# Changing a minibinder against 2-isopropylmalate synthase

The target is 2-isopropylmalate synthase from Enterobacteriaceae, possibly a single domain of it.

Target sequence: MARIKTAPRQLLDYRTESQADGSLQLWARIQTQDGVITLQGKGNGLLSAAADAIKSRFALTLSIEDYHEHTLGRHSESRSAAYIRCIFRQGASHWGTGIDNDVSRASLQALLNALPVG

Starting binder sequence: QNLRDRVINALRRFFASNPDFSPIQQEAFIEQARNNFFVALEQAFALIEGEESAEEFISIIEEVLEEEEGDEEEEEELEELLEEMEREARRRRQ

The predicted pose of the binder on its target:
Amino acid sequence: MARIKTAPRQLLDYRTESQADGSLQLWARIQTQDGVITLQGKGNGLLSAAADAIKSRFALTLSIEDYHEHTLGRHSESRSAAYIRCIFRQGASHWGTGIDNDVSRASLQALLNALPVG
Amino acid sequence: QNLRDRVINALRRFFASNPDFSPIQQEAFIEQARNNFFVALEQAFALIEGEESAEEFISIIEEVLEEEEGDEEEEEELEELLEEMEREARRRRQ
């Protein structure tokens, strides 16, 4: 039984919708220990919409301080890695990492992995 | 010294031997390991492209398990992850 399958918050899928005002609406389904939950939020782009969704769902103070990404592997099986540093209440900061074939999924997973445990 | 701290120390030793990981990557994986070291190990291993570096990574985790201190359930789960890494390393060679 692989430990990764029991990670606290695993992105299952997501979709986005451009809004008339130019903003982006996000819906994401997340596997948690207690079952599948849905996050939704709105922002200027994917990560800001996801941050909004997380702040609303978990009642967190959160800002994204750093974001880095790169591709890895050879052309035929390339993947993306994303690294996100978040700052929380009282200045605590955490990095999260994510790897996926899709850079957007890697970024969303990195953001989820930056959140406090529990 | 708990298993998480031993894993974090092993990652630091690995990064010292493998400077291809940037300071940002090293910081990110160490911080991820504080939250969930299983995720950190699997993701760091996924970034390793060289056979020598993959074998080294596996070896330092084996050393953590040889110390035989800490939570037996977590050590069993780490052994399962190690076995998965070994299978993946063999698959990559084919």

All structures and binding changes here are computed predictions, and none is confirmed by measurement.

## 1. I to R at position 24

In the starting binder, our first working design, I24 sits in helix 2 against the target's H68 and W95. Is changing it to R likely to gain or lose affinity?

It is likely to lose affinity. R24 keeps touching H68 and hydrogen-bonds to it, but leaves W95. The new bond probably cannot repay the loss of nonpolar contact with that ring. The change is dropped.

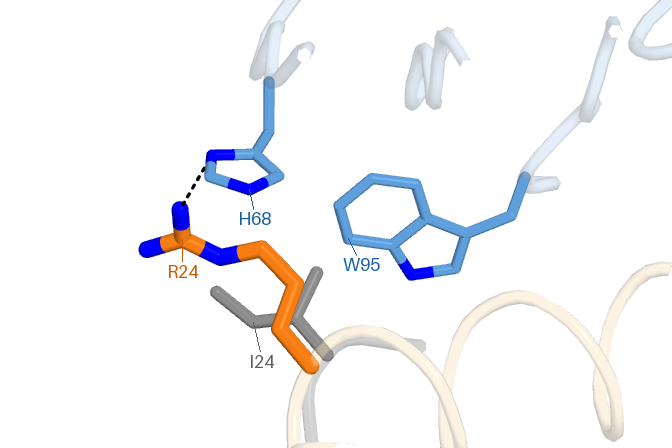
I to R at binder position 24 beside H68 and W95, with the old side chain gray, the new one orange and target residues blue. Only one of the repeated predictions is pictured each time, with dashes for its possible hydrogen bonds; only those that persist from model to model count as bonds in the text.

## 2. E to R at position 80

The binder's E80, in helix 5, has no lasting contact with the target. Does reversing its charge with R sacrifice binding strength?

No, predicted strength is preserved. R80 finds no stable partner either, which may be why the charge matters so little. The working design stays as it is.

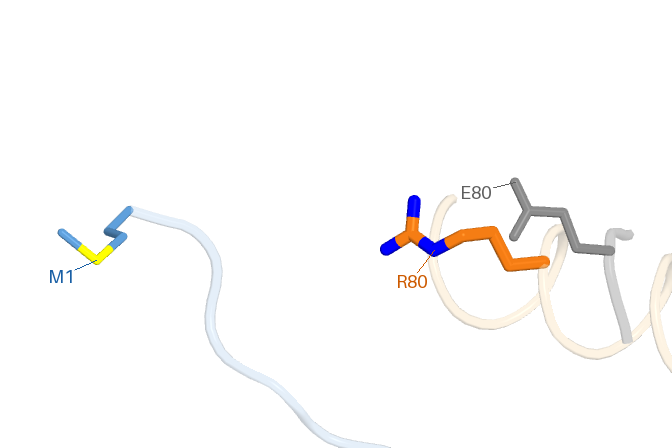
E to R at binder position 80, with the target's M1.

## 3. E to V at position 42

E42, in the binder's helix 3, also lacks a consistent target contact. Suppose it becomes V: what happens to binding?

It would probably weaken sharply, and the mutant cannot be placed reliably on the target. The starting contacts do not explain this. V is less suited to helices than E and removes a charge, either of which might matter. E42 stays.

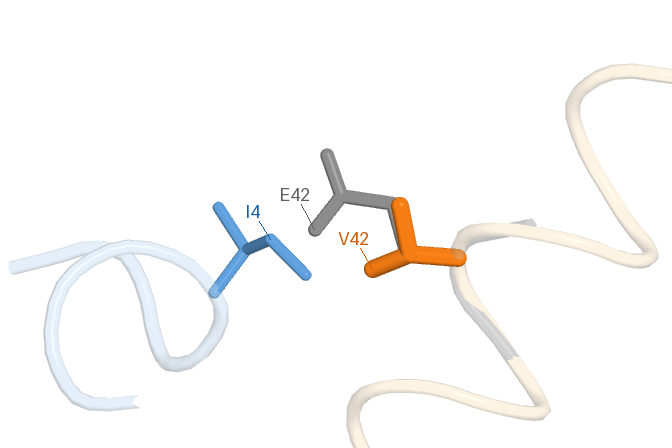
E to V at binder position 42, laid onto the earlier pose, with the target's I4.

## 4. F to A at position 29, E to R at position 80

F29, in the binder's helix 2, rests on the target's Y83 and T97, while E80 has no regular partner. Would A at 29 together with R at 80 hurt how the binder sticks?

Yes, it is predicted to hurt. Neither new residue holds a target contact, and the binder's neighbouring A28 loses Y83. Since R80 alone makes little difference, the likely cause is removing the ring that covers this patch of the target's sheet. Neither change is kept.

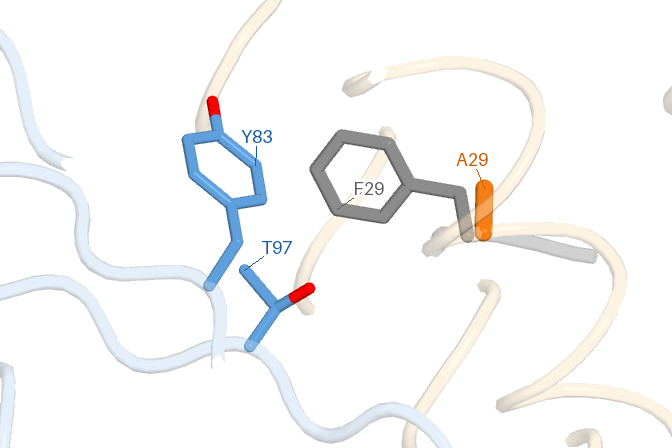
F to A at binder position 29, with the target's Y83 and T97.

## 5. E to F at position 42, Q to H at position 43

In the binder's helix 3, E42 has no settled contact. Q43 hydrogen-bonds to the backbone and side chain of the target's T97 and lies along T97, G98 and I99. How would you characterise the effect of F at 42 with H at 43?

The prediction is strongly unfavourable, with no trustworthy bound arrangement. A rigid H ring may be unable to reproduce the amide's bonds, but replacing E42 with V is already damaging alone, so the blame cannot be assigned. Both are discarded.

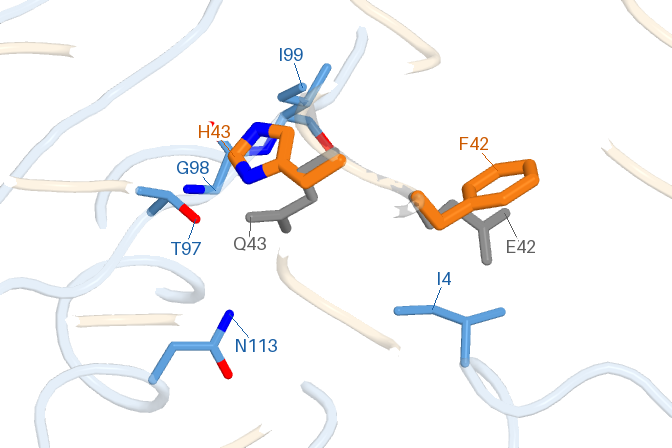
E to F at binder position 42 and Q to H at 43, laid onto the earlier pose, with the target's I4, T97, G98, I99 and N113.

## 6. Q to M at position 32, E to Q at position 42

The binder's Q32, in helix 2, hydrogen-bonds to the backbone of the target's T97 and touches N113; E42 has no firm partner. Is a mutant with M at 32 and Q at 42 likely to gain or lose affinity?

It is likely to lose a great deal, and its position on the target is uncertain. M lacks the amide that bonds to T97, but E42 is also gone, so either change could be responsible. The starting binder remains the working design.

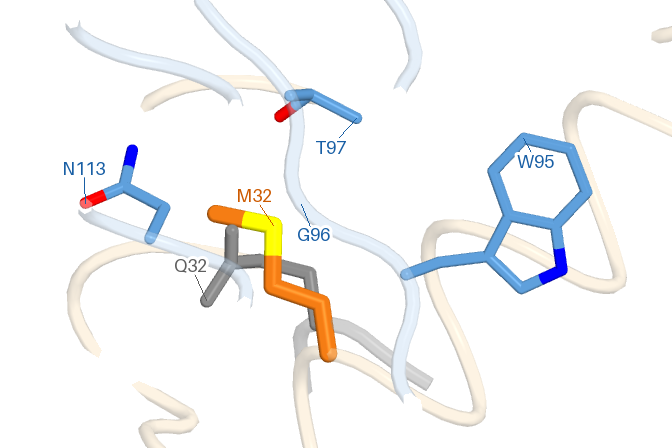
Q to M at binder position 32, with the target's W95, G96, T97 and N113.

## 7. E to V at position 31

E31, in the binder's helix 2, lies against the target's W95. Does V here sacrifice binding strength?

No, predicted strength improves greatly. V31 touches both H94 and W95. Elsewhere, the binder's Q32 reaches G96, L47 reaches Y83 and E80 forms a salt bridge with K5, although A28 loses Y83. A short, uncharged side chain probably fits against this strand better than a long acid. This mutant becomes the working design.

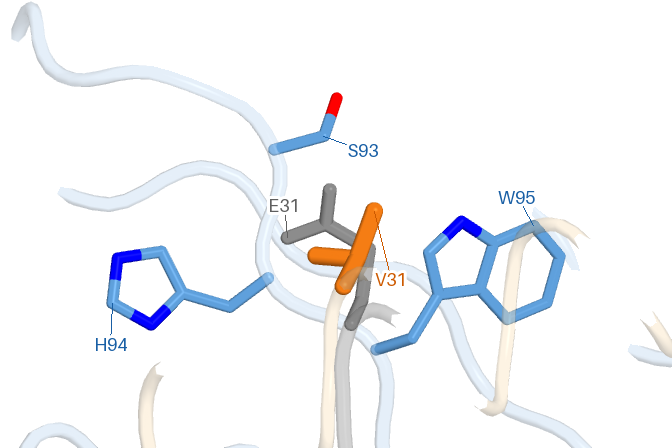
E to V at binder position 31, with the target's S93, H94 and W95.

## 8. L to K at position 47

The binder's L47, in helix 3, nestles against the target's L72, Y83 and I99. Suppose K is introduced here: what happens to binding?

It would probably weaken severely. K47 retains only L72, and the binder's Q25 loses its hydrogen bond to Y83, though N35 gains bonds to the backbone of L115 and V117. This largely nonpolar patch seems a poor home for a charge. L47 stays.

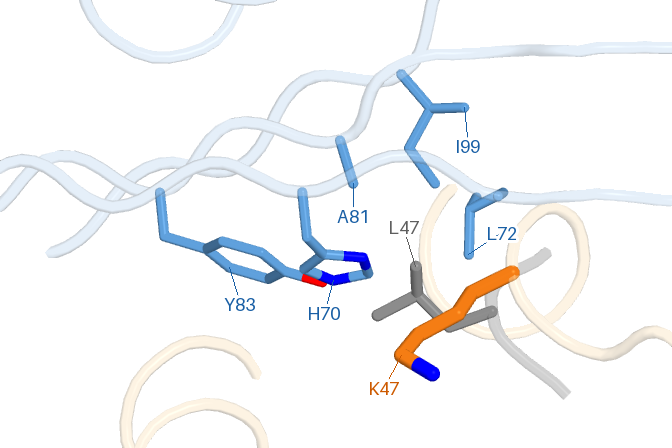
L to K at binder position 47, with the target's H70, L72, A81, Y83 and I99.

## 9. V to L at position 31

The working design's V31 touches the target's H94 and W95. Would the larger L hurt how it sticks?

Yes, it is predicted to hurt badly. L31 keeps W95 but loses H94. Both V and L are nonpolar, so size or shape is the likely issue: L, like the original E, may be too long to sit well here. V31 is retained.

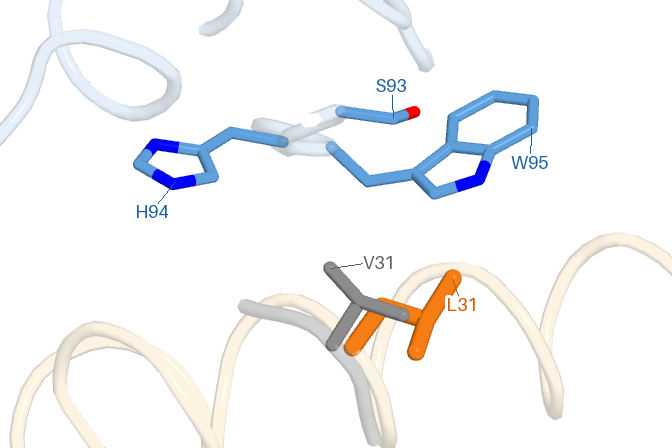
V to L at binder position 31, with the target's S93, H94 and W95.

## 10. A to W at position 28

A28, in the binder's helix 2, sits against the target's W95. What is the effect on binding of changing it to W?

Binding is predicted to suffer heavily, and no dependable model of the complex emerges. A methyl group lets the helix lie close to the sheet, where a bulky double ring probably has no room. The change is dropped.

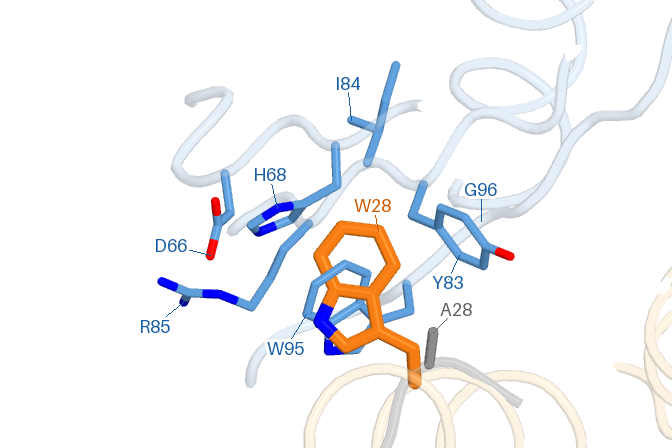
A to W at binder position 28, laid onto the earlier pose, with target residues including H68, Y83, R85 and W95.

## 11. N to L at position 35

The binder's N35, at the end of helix 2, only grazes the target's H94 and V117. Is L here likely to gain or lose affinity?

It is likely to lose a lot. L35 does settle against H94 and A114, and the binder's Q32 and N36 gain hydrogen bonds to the backbone of N113 and T6, respectively. However, Q32 loses G96 and L47 loses Y83. The contacts do not clearly explain so large a drop; perhaps the nearby target backbone favours a polar neighbour. N35 stays.

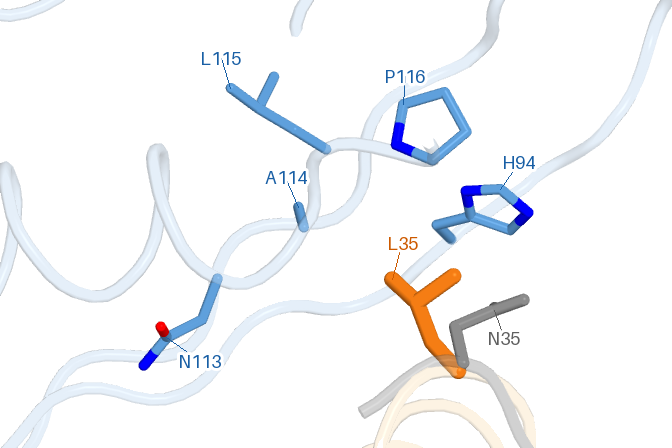
N to L at binder position 35, with the target's H94, N113, A114, L115 and P116.

## 12. V to S at position 31

The binder's V31 still lies against the target's H94 and W95. Does the polar S sacrifice binding strength?

No, predicted strength improves. S31 touches W95 and hydrogen-bonds to its backbone. The binder's A28 regains Y83, and Q32 and N35 both bond to the backbone of N113. The H94 contact goes, as do Q32 with G96, L47 with Y83 and the E80 salt bridge to K5.

Across E, V, L and S, the shorter side chains do best, which suggests that space is limited. S probably benefits further by pairing its hydroxyl with the strand's backbone. This mutant becomes the working design.

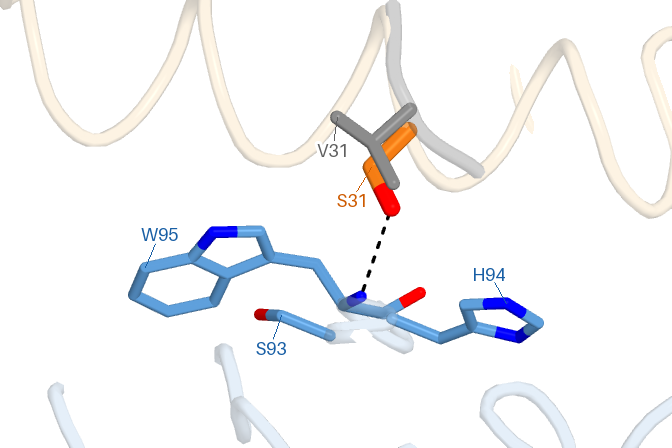
V to S at binder position 31, with the target's S93, H94 and W95.

## 13. E to F at position 27

E27, in the binder's helix 2, rests on the target's W95 and hydrogen-bonds to it. Suppose it becomes F: what happens to binding?

It would probably weaken. F27 only brushes W95, while the binder's distant E84 picks up the target's M1. The ring apparently fails to stack well enough to replace the hydrogen bond. E27 is kept.

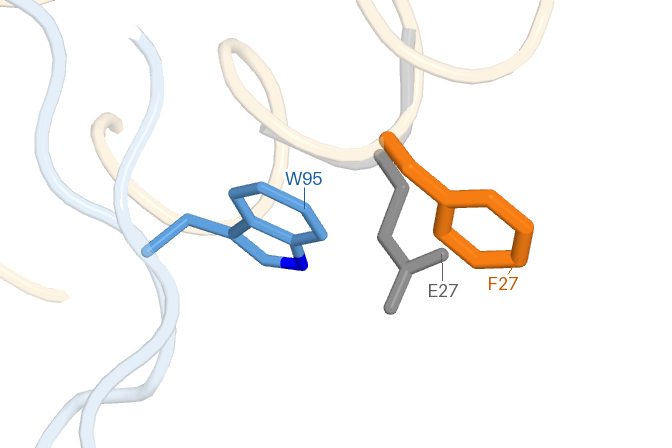
E to F at binder position 27, with the target's W95.

## 14. E to W at position 84

The binder's E84, in helix 5, makes glancing contact with the target's R3. Would W here hurt how it sticks?

No, there is likely no real effect. W84 meets R3 just as lightly. The binder's V39 gains contact with A7, E42 a hydrogen bond to T6 and E80 a salt bridge with K5, without evident benefit. Position 84 seems too peripheral to matter much, and the working design is unchanged.

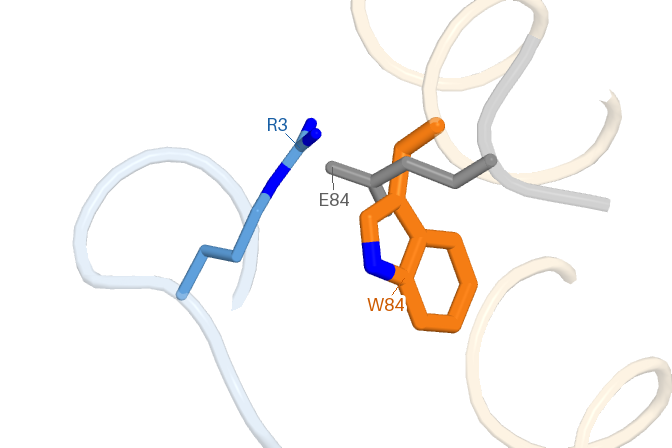
E to W at binder position 84, with the target's R3.

## 15. Q to Y at position 32, D to Q at position 71

The binder's Q32 now hydrogen-bonds to the target's T97 and to the backbone of both T97 and N113. D71, in a binder loop, has no lasting target contact. How would you characterise Y at 32 combined with Q at 71?

It is predicted to be very unfavourable. Y32 touches T97 and N113 and bonds to N113, but the backbone bonds vanish, as do those from the binder's N35 to N113, L115 and V117. Q71 stays out of contact, while the binder's V39, L47 and E77 gain K5, Y83 and I4, respectively. A bulky ring disrupting the polar network is plausible, though neither change is tested alone. Both are dropped.

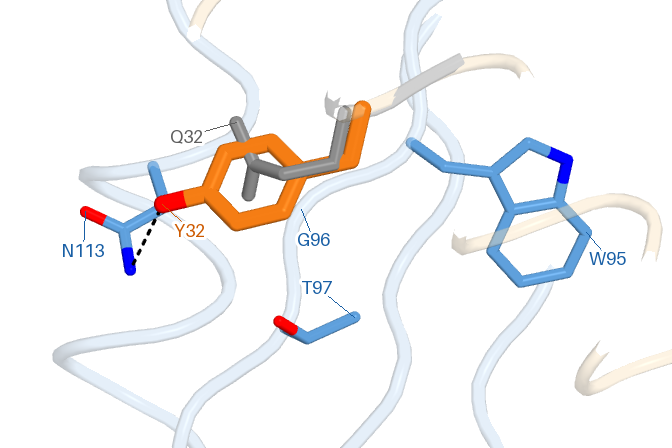
Q to Y at binder position 32, with the target's W95, G96, T97 and N113.

## 16. Q to N at position 43, E to R at position 77

The binder's Q43 hydrogen-bonds to the target's T97 and runs along T97, G98 and I99. E77, in helix 5, just skims R3. Is N at 43 with R at 77 likely to gain or lose affinity?

It is likely to gain. N43 keeps the backbone and side-chain bonds to T97 and still rests on I99, while R77 lightly touches I4 and K5. The binder's V39 gains A7, and E42 lies against T6 and bonds to it. The shorter amide may draw helix 3 closer, but the credit cannot be divided between the changes. Both enter the working design.

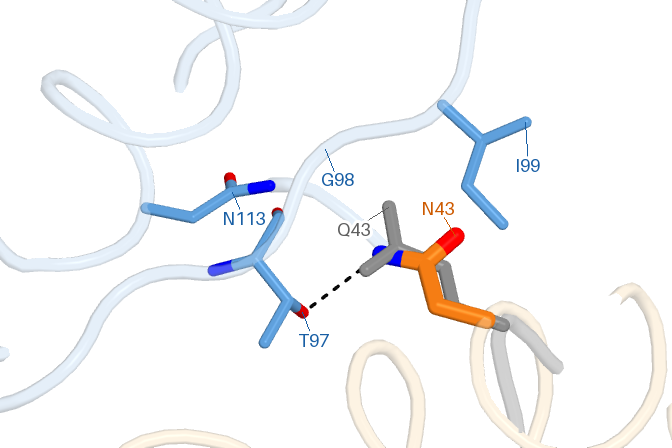
Q to N at binder position 43, with the target's T97, G98, I99 and N113.

## 17. E to R at position 80

In this working design, the binder's E80 rests against the target's I4. Does R sacrifice binding strength in this setting?

No, predicted strength is about the same. R80 makes only faint contact with I4, so that contact probably contributes little. E80 stays.

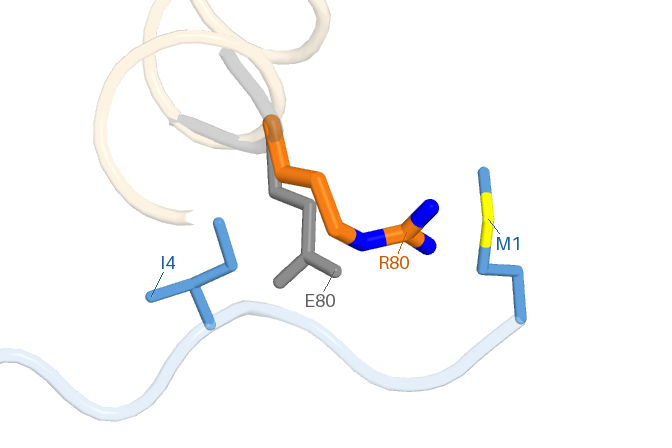
E to R at binder position 80, with the target's M1 and I4.

## What this target favours

The best design is mutant 16, which carries E to S at position 31, Q to N at position 43 and E to R at position 77. It is predicted to bind far better than the starting binder, with a confidently modelled interface.

Final binder sequence: QNLRDRVINALRRFFASNPDFSPIQQEAFISQARNNFFVALENAFALIEGEESAEEFISIIEEVLEEEEGDEEEEERLEELLEEMEREARRRRQ

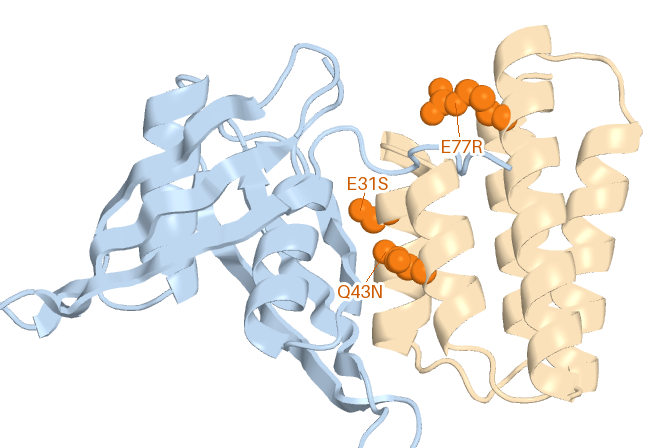
The whole final complex, with the target pale blue, the binder pale orange and side chains that differ from the start as orange spheres.

The predictions favour a binder whose helices 2 and 3 lie close against the target's sheet. Nonpolar side chains cover it: I24 on the target's H68 and W95, a small A28 on Y83 and W95, an aromatic F29 on Y83 and T97, and L47 on L72 and I99. Position 31 does best with a short side chain, especially S, which can bond to the backbone of W95.

Polar binder residues supply the rest. Q25 bonds to H70 and Y83, E27 to W95, the amides at 32 and 43 to T97, and N35 to the backbone of L115 and V117. The preferences at 32 and 43 are less certain, since those positions change only in double mutants. E42, which ends up bonded to T6, is worth keeping, because every mutant lacking it fares much worse. Positions 80 and 84 tolerate the changes tried.

The predictions argue against positive charge at 24 or 47, bulk at 28 or 31, loss of the ring at 29, and nonpolar replacements at 27, 35 or 42.